Designing a minibinder for a ribonuclease P protein

The starting design is a helical minibinder of 93 residues that lays its second and third helices against the ribonuclease P protein component from Planctomycetota. All structures and binding changes here come from computer prediction, not laboratory measurement.

Target sequence: MNSNRFPKSARLLKSDEFDRVFRRRCVVSDDLLVLHAERGLAEETRMGLVVSRKCGNAVVRNRWKRILREAFRLVRSELPQGLDLVIVPRRNGKPGAIPSLVAAQSSLSELVKRAAKKLASASK

Starting design: PTFDDLIDKLFSPLYRKMKRGIKKIEKKYGSKEEINDELLALVSDYYVEALKAAKKIKKKGFSEAEAFAVLAMKAEDVFDKAFDKAAARFAKQ

Computed backbone of the complex, before any changes:
């Protein structure tokens, strides 16, 4: 009965996993997020976060991480599967300007679909 | 050497490479989307370099996670200027 939990298997945790995604050079963005993507090593789509010090202090960075993880958890069953993603907040020049959960969900859903198409057209 | 000394030492050559790569993209003809896509792809390269540098700082006894957070910020500052410059260029067209 824990289907909505965000398990560790759905997270990118190791620097080598981030490295592999970045090396693919497949990137999409909108006003809220930059999303890097690669074909995943697991069946489920997994995500990792890069929340640099540019996003603010530790409290602000942890809020970004929490909102993005929750947004991913809420949409993950509807996303294209089999991807490894690295998600980076896009600042709009406002320190502490963290998006609503709904805005993060919408952004992630759209960006992942765009990234999946981009990867499919490049796979040969 | 201090944490900040290591950051500065490792970032200095990356800064120069980033500036050269950005300059090459700025010279290209292309749509707004094409130029932005090339800048975003170049950002990916420098996240890879920041990960490498963070591993070197870890070998010196400092936090890899903190080193990467700082190095990523420094790279993002450089690219934010490039994105702003590209946006201003296309606003005039």

On binder helix 2, L40, S44, Y47, V48 and L51 cover a patch that includes target F18, F22, V27 and H36, while binder D45 and K55 form salt bridges with target R25 and D16. Helix 3 sets F68 against target V50 and turns acidic side chains toward target R53, K54 and R91. Below, residues belong to the binder unless marked as the target's.

Q: True or false: S44→A changes predicted binding very little.

A: False; it deteriorates sharply, and the starting design stays. The serine, on helix 2, rests against target F22 and R25 and hydrogen-bonds to target H36. Alanine only grazes target F22 and H36, which suggests that the missing hydroxyl is an important anchor.

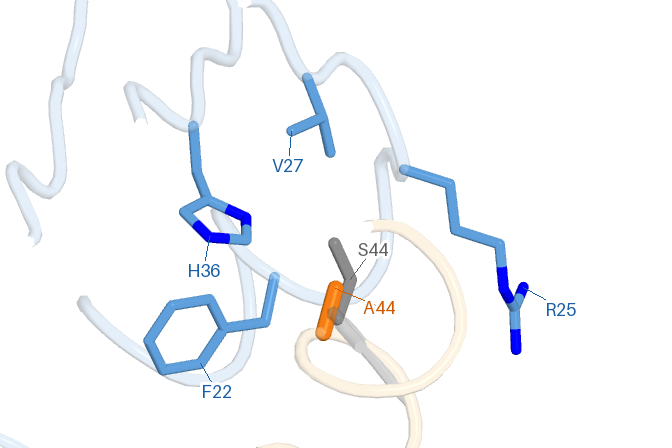
S44→A with target F22, R25, V27 and H36, showing the old side chain in gray, the new in orange and target residues in blue. The close-ups each come from a single predicted structure, whose polar contacts are dashed; the description keeps to bonds found in a majority of the models.

Q: Does A41→K/A69→D weaken binding?

A: No, it is predicted to strengthen it, and this mutant becomes the best design so far. On helix 3, A69 only skims target S52 and R53, whereas D69 makes a salt bridge with that arginine. Position 41, on helix 2, leans on target R25 before and after. Elsewhere, D37 gains a salt bridge to target K118. The charge pairing at 69 is a plausible cause, but neither swap is tested alone.

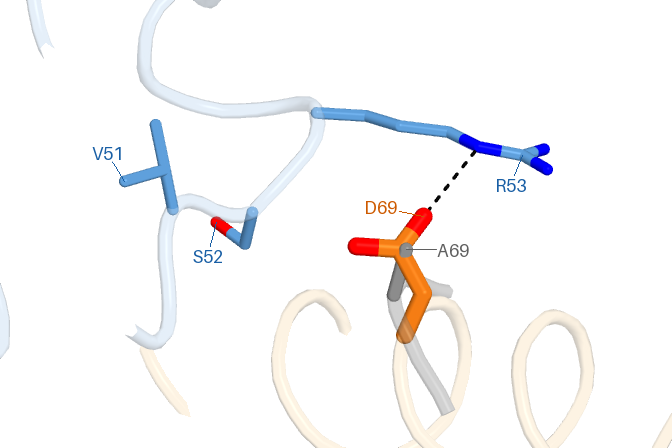
A69→D with target V51, S52 and R53.

Q: Does V43→G weaken or strengthen binding?

A: It strengthens modelled binding and joins K41 and D69 in the best design so far. The helix 2 valine just brushes target H36, and glycine has no lasting contact, so local contacts do not explain the gain. Y47 now reaches target V88 and E76 lies against target R91, so the helices may settle differently.

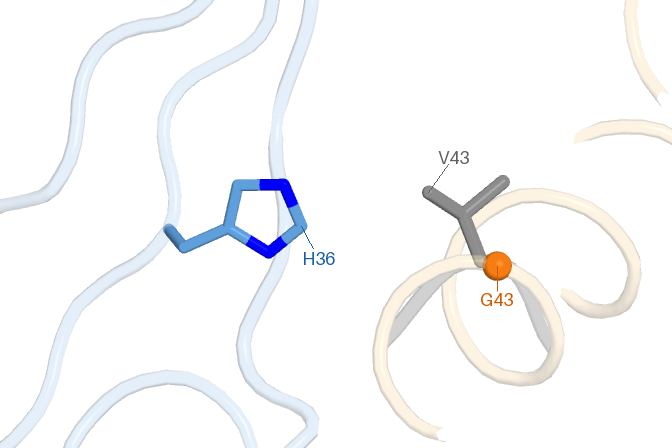
V43→G with target H36.

Q: Is the Y47→L/E76→D mutant worth synthesizing for tighter binding?

A: No, it is expected to bind worse and is dropped. Y47 spans target F22, H36, V50 and V88, but leucine keeps only the phenylalanine. On helix 3, the shorter acid trades a hydrogen bond to target S52 and a salt bridge to target R91 for a bridge to target K54. Lost reach at either position could be responsible.

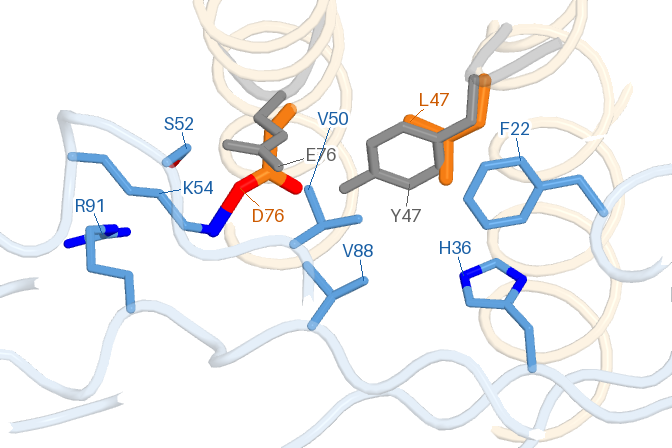
Y47→L/E76→D with target F22, H36, V50, S52, K54, V88 and R91.

Q: True or false: compared with the best design so far, Y47→I/D80→N changes binding very little.

A: False; computed binding falls steeply, and neither swap is kept. Like leucine, isoleucine reaches only target F22. On helix 3, neutral N80 gives up the aspartate's salt bridges to target K54 and R91. Both the ring and the charge may matter, though their shares cannot be separated.

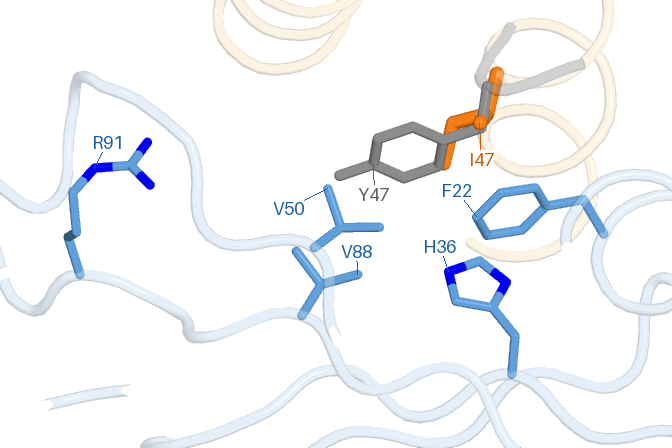
Y47→I with target F22, H36, V50, V88 and R91.

Q: Does K52→R weaken binding?

A: No, predicted binding looks unaffected, and K52 stays. This helix 2 lysine hardly meets target R23. Arginine puts a positive charge near that positive side chain, apparently at little cost.

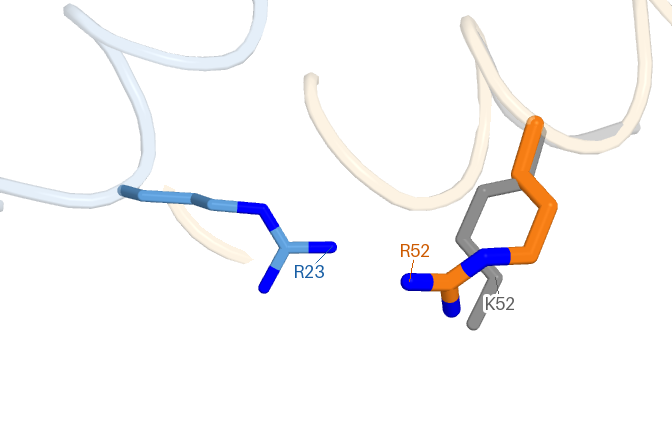
K52→R with target R23.

Q: Does S44→L weaken or strengthen binding?

A: It greatly weakens predicted binding and is discarded. In the best design so far, S44 hydrogen-bonds to target H36 and the backbone of target F22. The mutant cannot be placed reliably on the target, so its contacts are unknown, but a leucine side chain can make neither bond and may be too bulky.

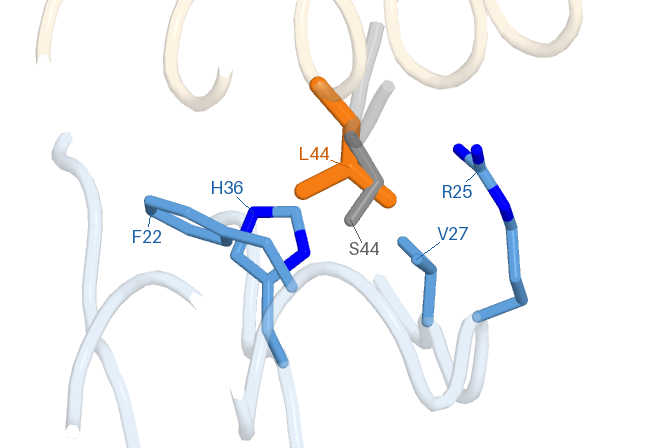
S44→L with target F22, R25, V27 and H36.

Q: Is F68→Y worth making if the goal is tighter binding?

A: No, it is predicted to bind far worse, so F68 remains. Both rings lie against target V50, but in the mutant D69 loses its salt bridge and backbone hydrogen bond to target R53. The added hydroxyl may fit poorly on this nonpolar spot and shift the neighboring aspartate.

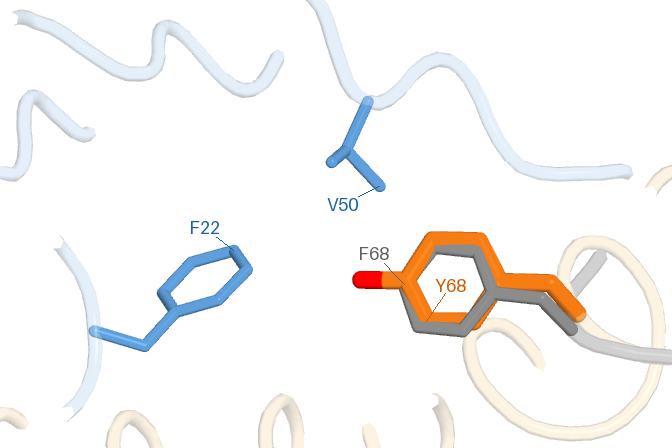
F68→Y with target F22 and V50.

Q: True or false: K9→E/E66→D changes binding very little.

A: True in the prediction, and neither swap is adopted. Position 9, on helix 1, has no sustained contact with the target either way. On helix 3, D66 keeps the salt bridge that E66 makes with target R53, so either length of acid seems to serve.

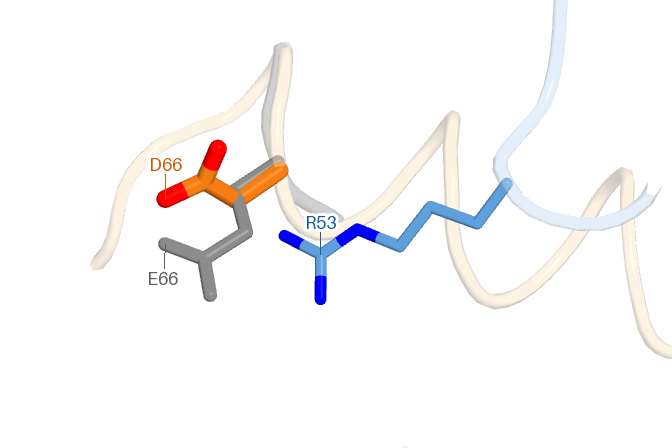
E66→D with target R53.

Q: Does S44→Q/E64→D weaken binding?

A: Yes, modelled binding is much weaker, and the mutant is set aside. Glutamine keeps the hydrogen bond to target H36 but bonds to the target backbone at C26 instead of F22, while Y47 loses target V88. On helix 3, D64 loses the glutamate's faint contact with target S15. Crowding at 44 would fit the earlier signs that serine suits this site, though that swap is not isolated here.

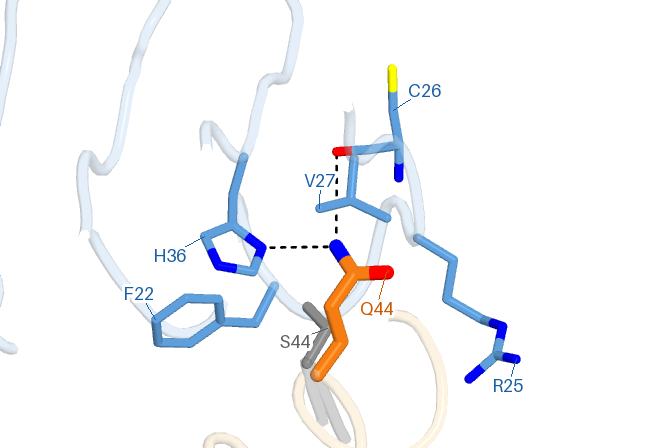
S44→Q with target F22, R25, C26, V27 and H36.

Q: Does D69→R/D80→K weaken or strengthen binding?

A: It weakens computed binding, so both aspartates stay. Their salt bridges to target R53, K54 and R91 disappear, leaving R69 just grazing target V51 and K80 without a regular partner. Positive side chains probably suit this basic surface poorly.

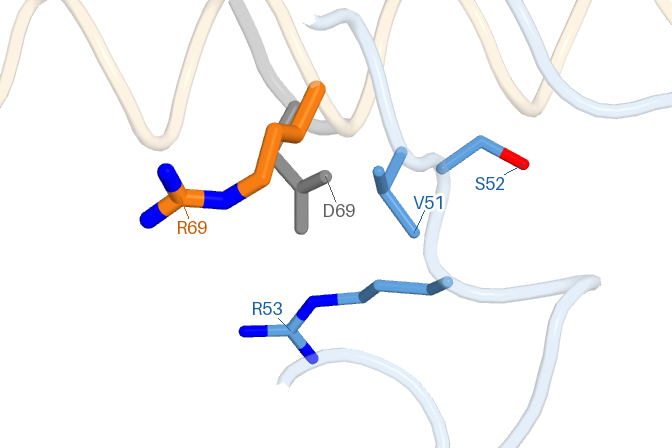
D69→R with target V51, S52 and R53.

Q: Is E76→R worth synthesizing for a tighter hold?

A: No, it is expected to bind less well and is not kept. Arginine lies along target K54 and R90 and hydrogen-bonds to the backbone of target P89 and R90. However, the bond to target S52 goes, as do the salt bridges from both E76 and D80 to target R91. The new contacts apparently do not repay those losses.

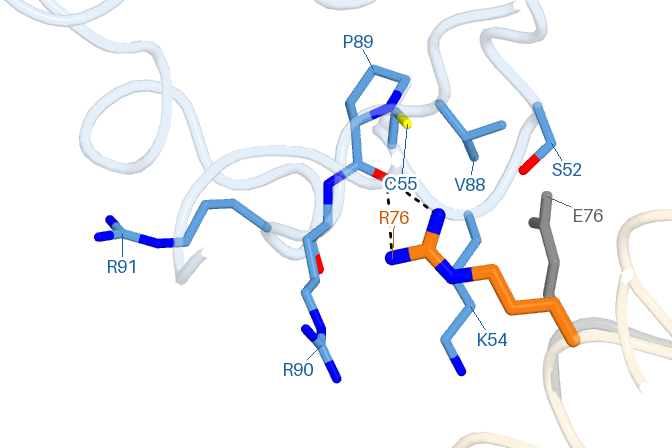
E76→R with target S52, K54, C55, V88, P89, R90 and R91.

Q: True or false: L40→I/L51→M changes binding very little.

A: False; predicted binding deteriorates severely, and both leucines stay. L40 covers target V27, S29 and V34, while isoleucine retains only the first. M51 meets target F18, D19 and F22 just as L51 does. S44 also loses its bond to the backbone of target F22. The contacts point toward a poorer fit at 40, but methionine may contribute.

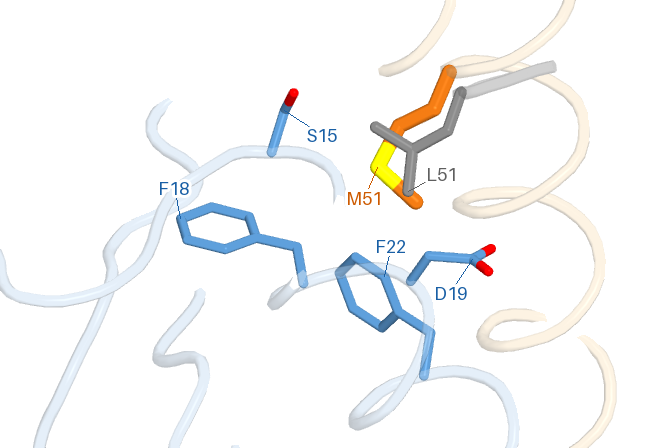
L51→M with target S15, F18, D19 and F22.

Q: Does K41→N weaken binding?

A: Yes, it is predicted to, and K41 is retained. Both side chains rest on target R25, and asparagine even removes a close pairing of like charges. The contacts do not explain this loss.

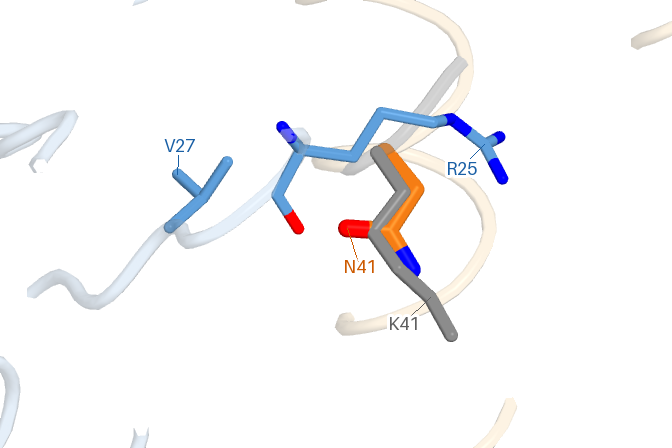
K41→N with target R25 and V27.

Q: Does M73→S/F83→Q weaken or strengthen binding?

A: Neither; modelled binding is steady, and these helix 3 swaps are not carried forward. M73 touches target R53 and K54, and serine keeps only the arginine. Position 83 stays at the fringe of target R90. Target R91 loses its salt bridge with E76 but gains one with D84, which may compensate.

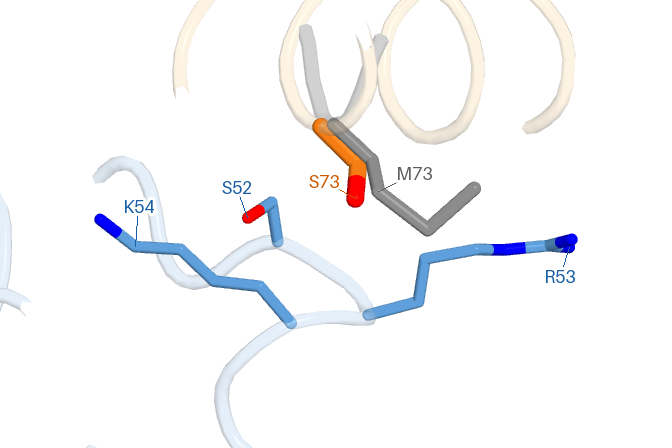
M73→S with target S52, R53 and K54.

Q: Is E66→N worth making to tighten binding?

A: Probably not; predicted binding looks unchanged, and E66 stays. The salt bridge to target R53 dwindles to a glancing contact. It may be dispensable because D69 already pairs with the same arginine.

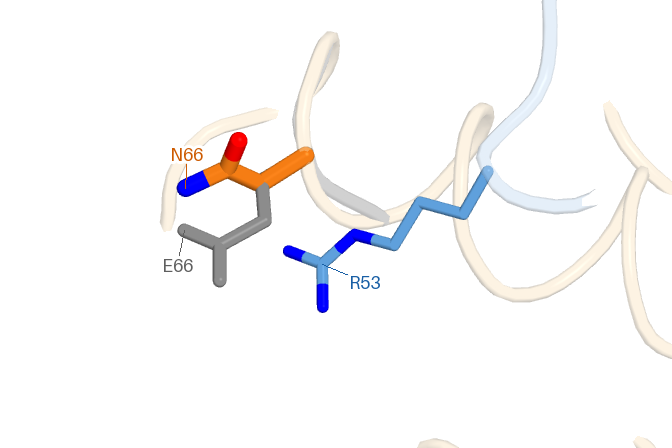
E66→N with target R53.

Q: True or false: K52→Y changes binding very little.

A: True as computed, so the best design so far stands. Tyrosine loses the lysine's marginal contact with target R23. D69 also loses its bonds to target R53, which suggests that their loss alone does not account for the F68→Y result.

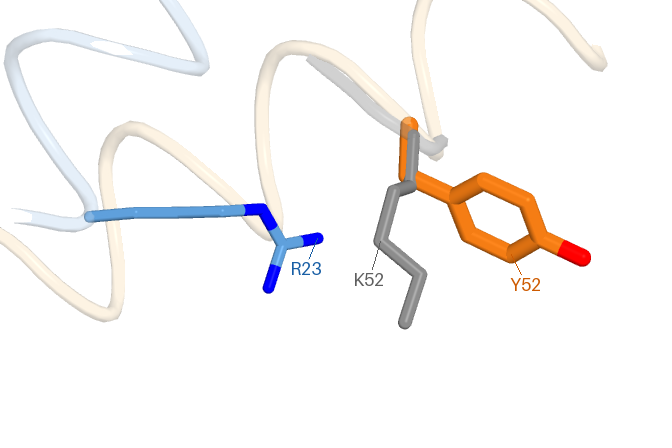
K52→Y with target R23.

Q: Does K41→R/L51→H weaken binding?

A: Yes, predicted binding declines, and neither swap is kept. R41 remains beside target R25 and also nears another positive residue, target K118. H51 keeps the leucine's partners, adds target S15 and hydrogen-bonds to target D19. Elsewhere, Y47 loses target V88 and E76 loses its salt bridge to target R91. Extra repulsion, or a polar ring against the target's phenylalanines, could be the cause.

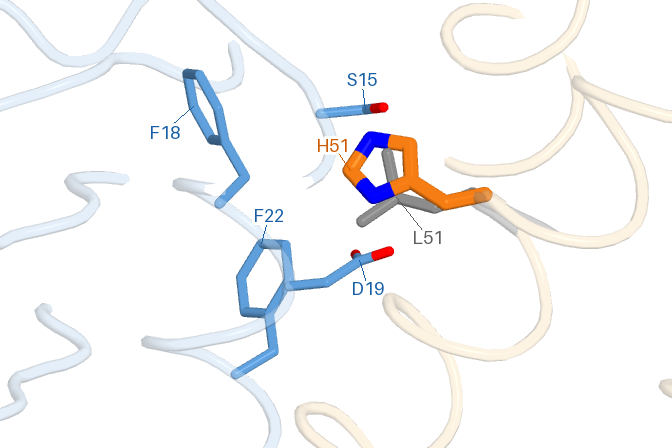
L51→H with target S15, F18, D19 and F22.

The best design overall carries A41→K/V43→G/A69→D. It is predicted to bind far better than the starting design, and its interface is modelled with confidence.

Final design: PTFDDLIDKLFSPLYRKMKRGIKKIEKKYGSKEEINDELLKLGSDYYVEALKAAKKIKKKGFSEAEAFDVLAMKAEDVFDKAFDKAAARFAKQ

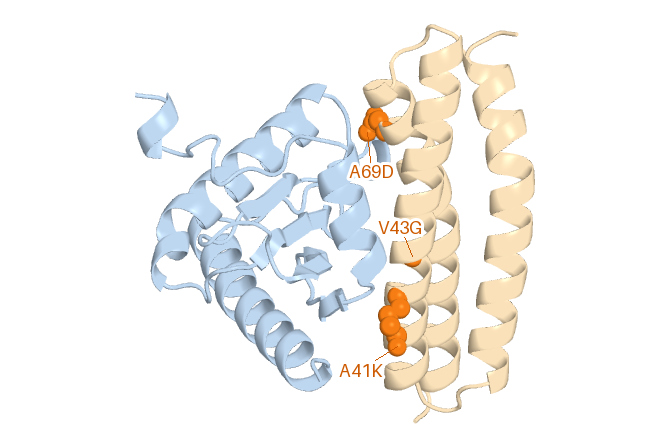
The final complex, with the target in pale blue, the binder in pale orange and the side chains that differ from the start as orange spheres.

On helix 2, the predictions favor a close fit of shape. Position 44 wants serine, small and able to hydrogen-bond to target H36 and the backbone of target F22. Tyrosine at 47 and leucines at 40 and 51 appear to suit the largely nonpolar patch around it, although that evidence comes from paired swaps. Glycine does better than valine at 43, and lysine better than asparagine at 41, for reasons the contacts leave unclear.

On helix 3, the predictions favor phenylalanine at 68 against target V50, and acids at 69, 76 and 80 facing target R53, K54 and R91. D45, K55 and D77 also form salt bridges across the interface but are untested, while positions 9, 52, 66, 73 and 83 tolerate the swaps tried. For tighter predicted binding, avoid replacing S44, trading the ring at 47 for an aliphatic side chain, adding a hydroxyl at 68, or turning the acids that face the target's basic patch into positive residues.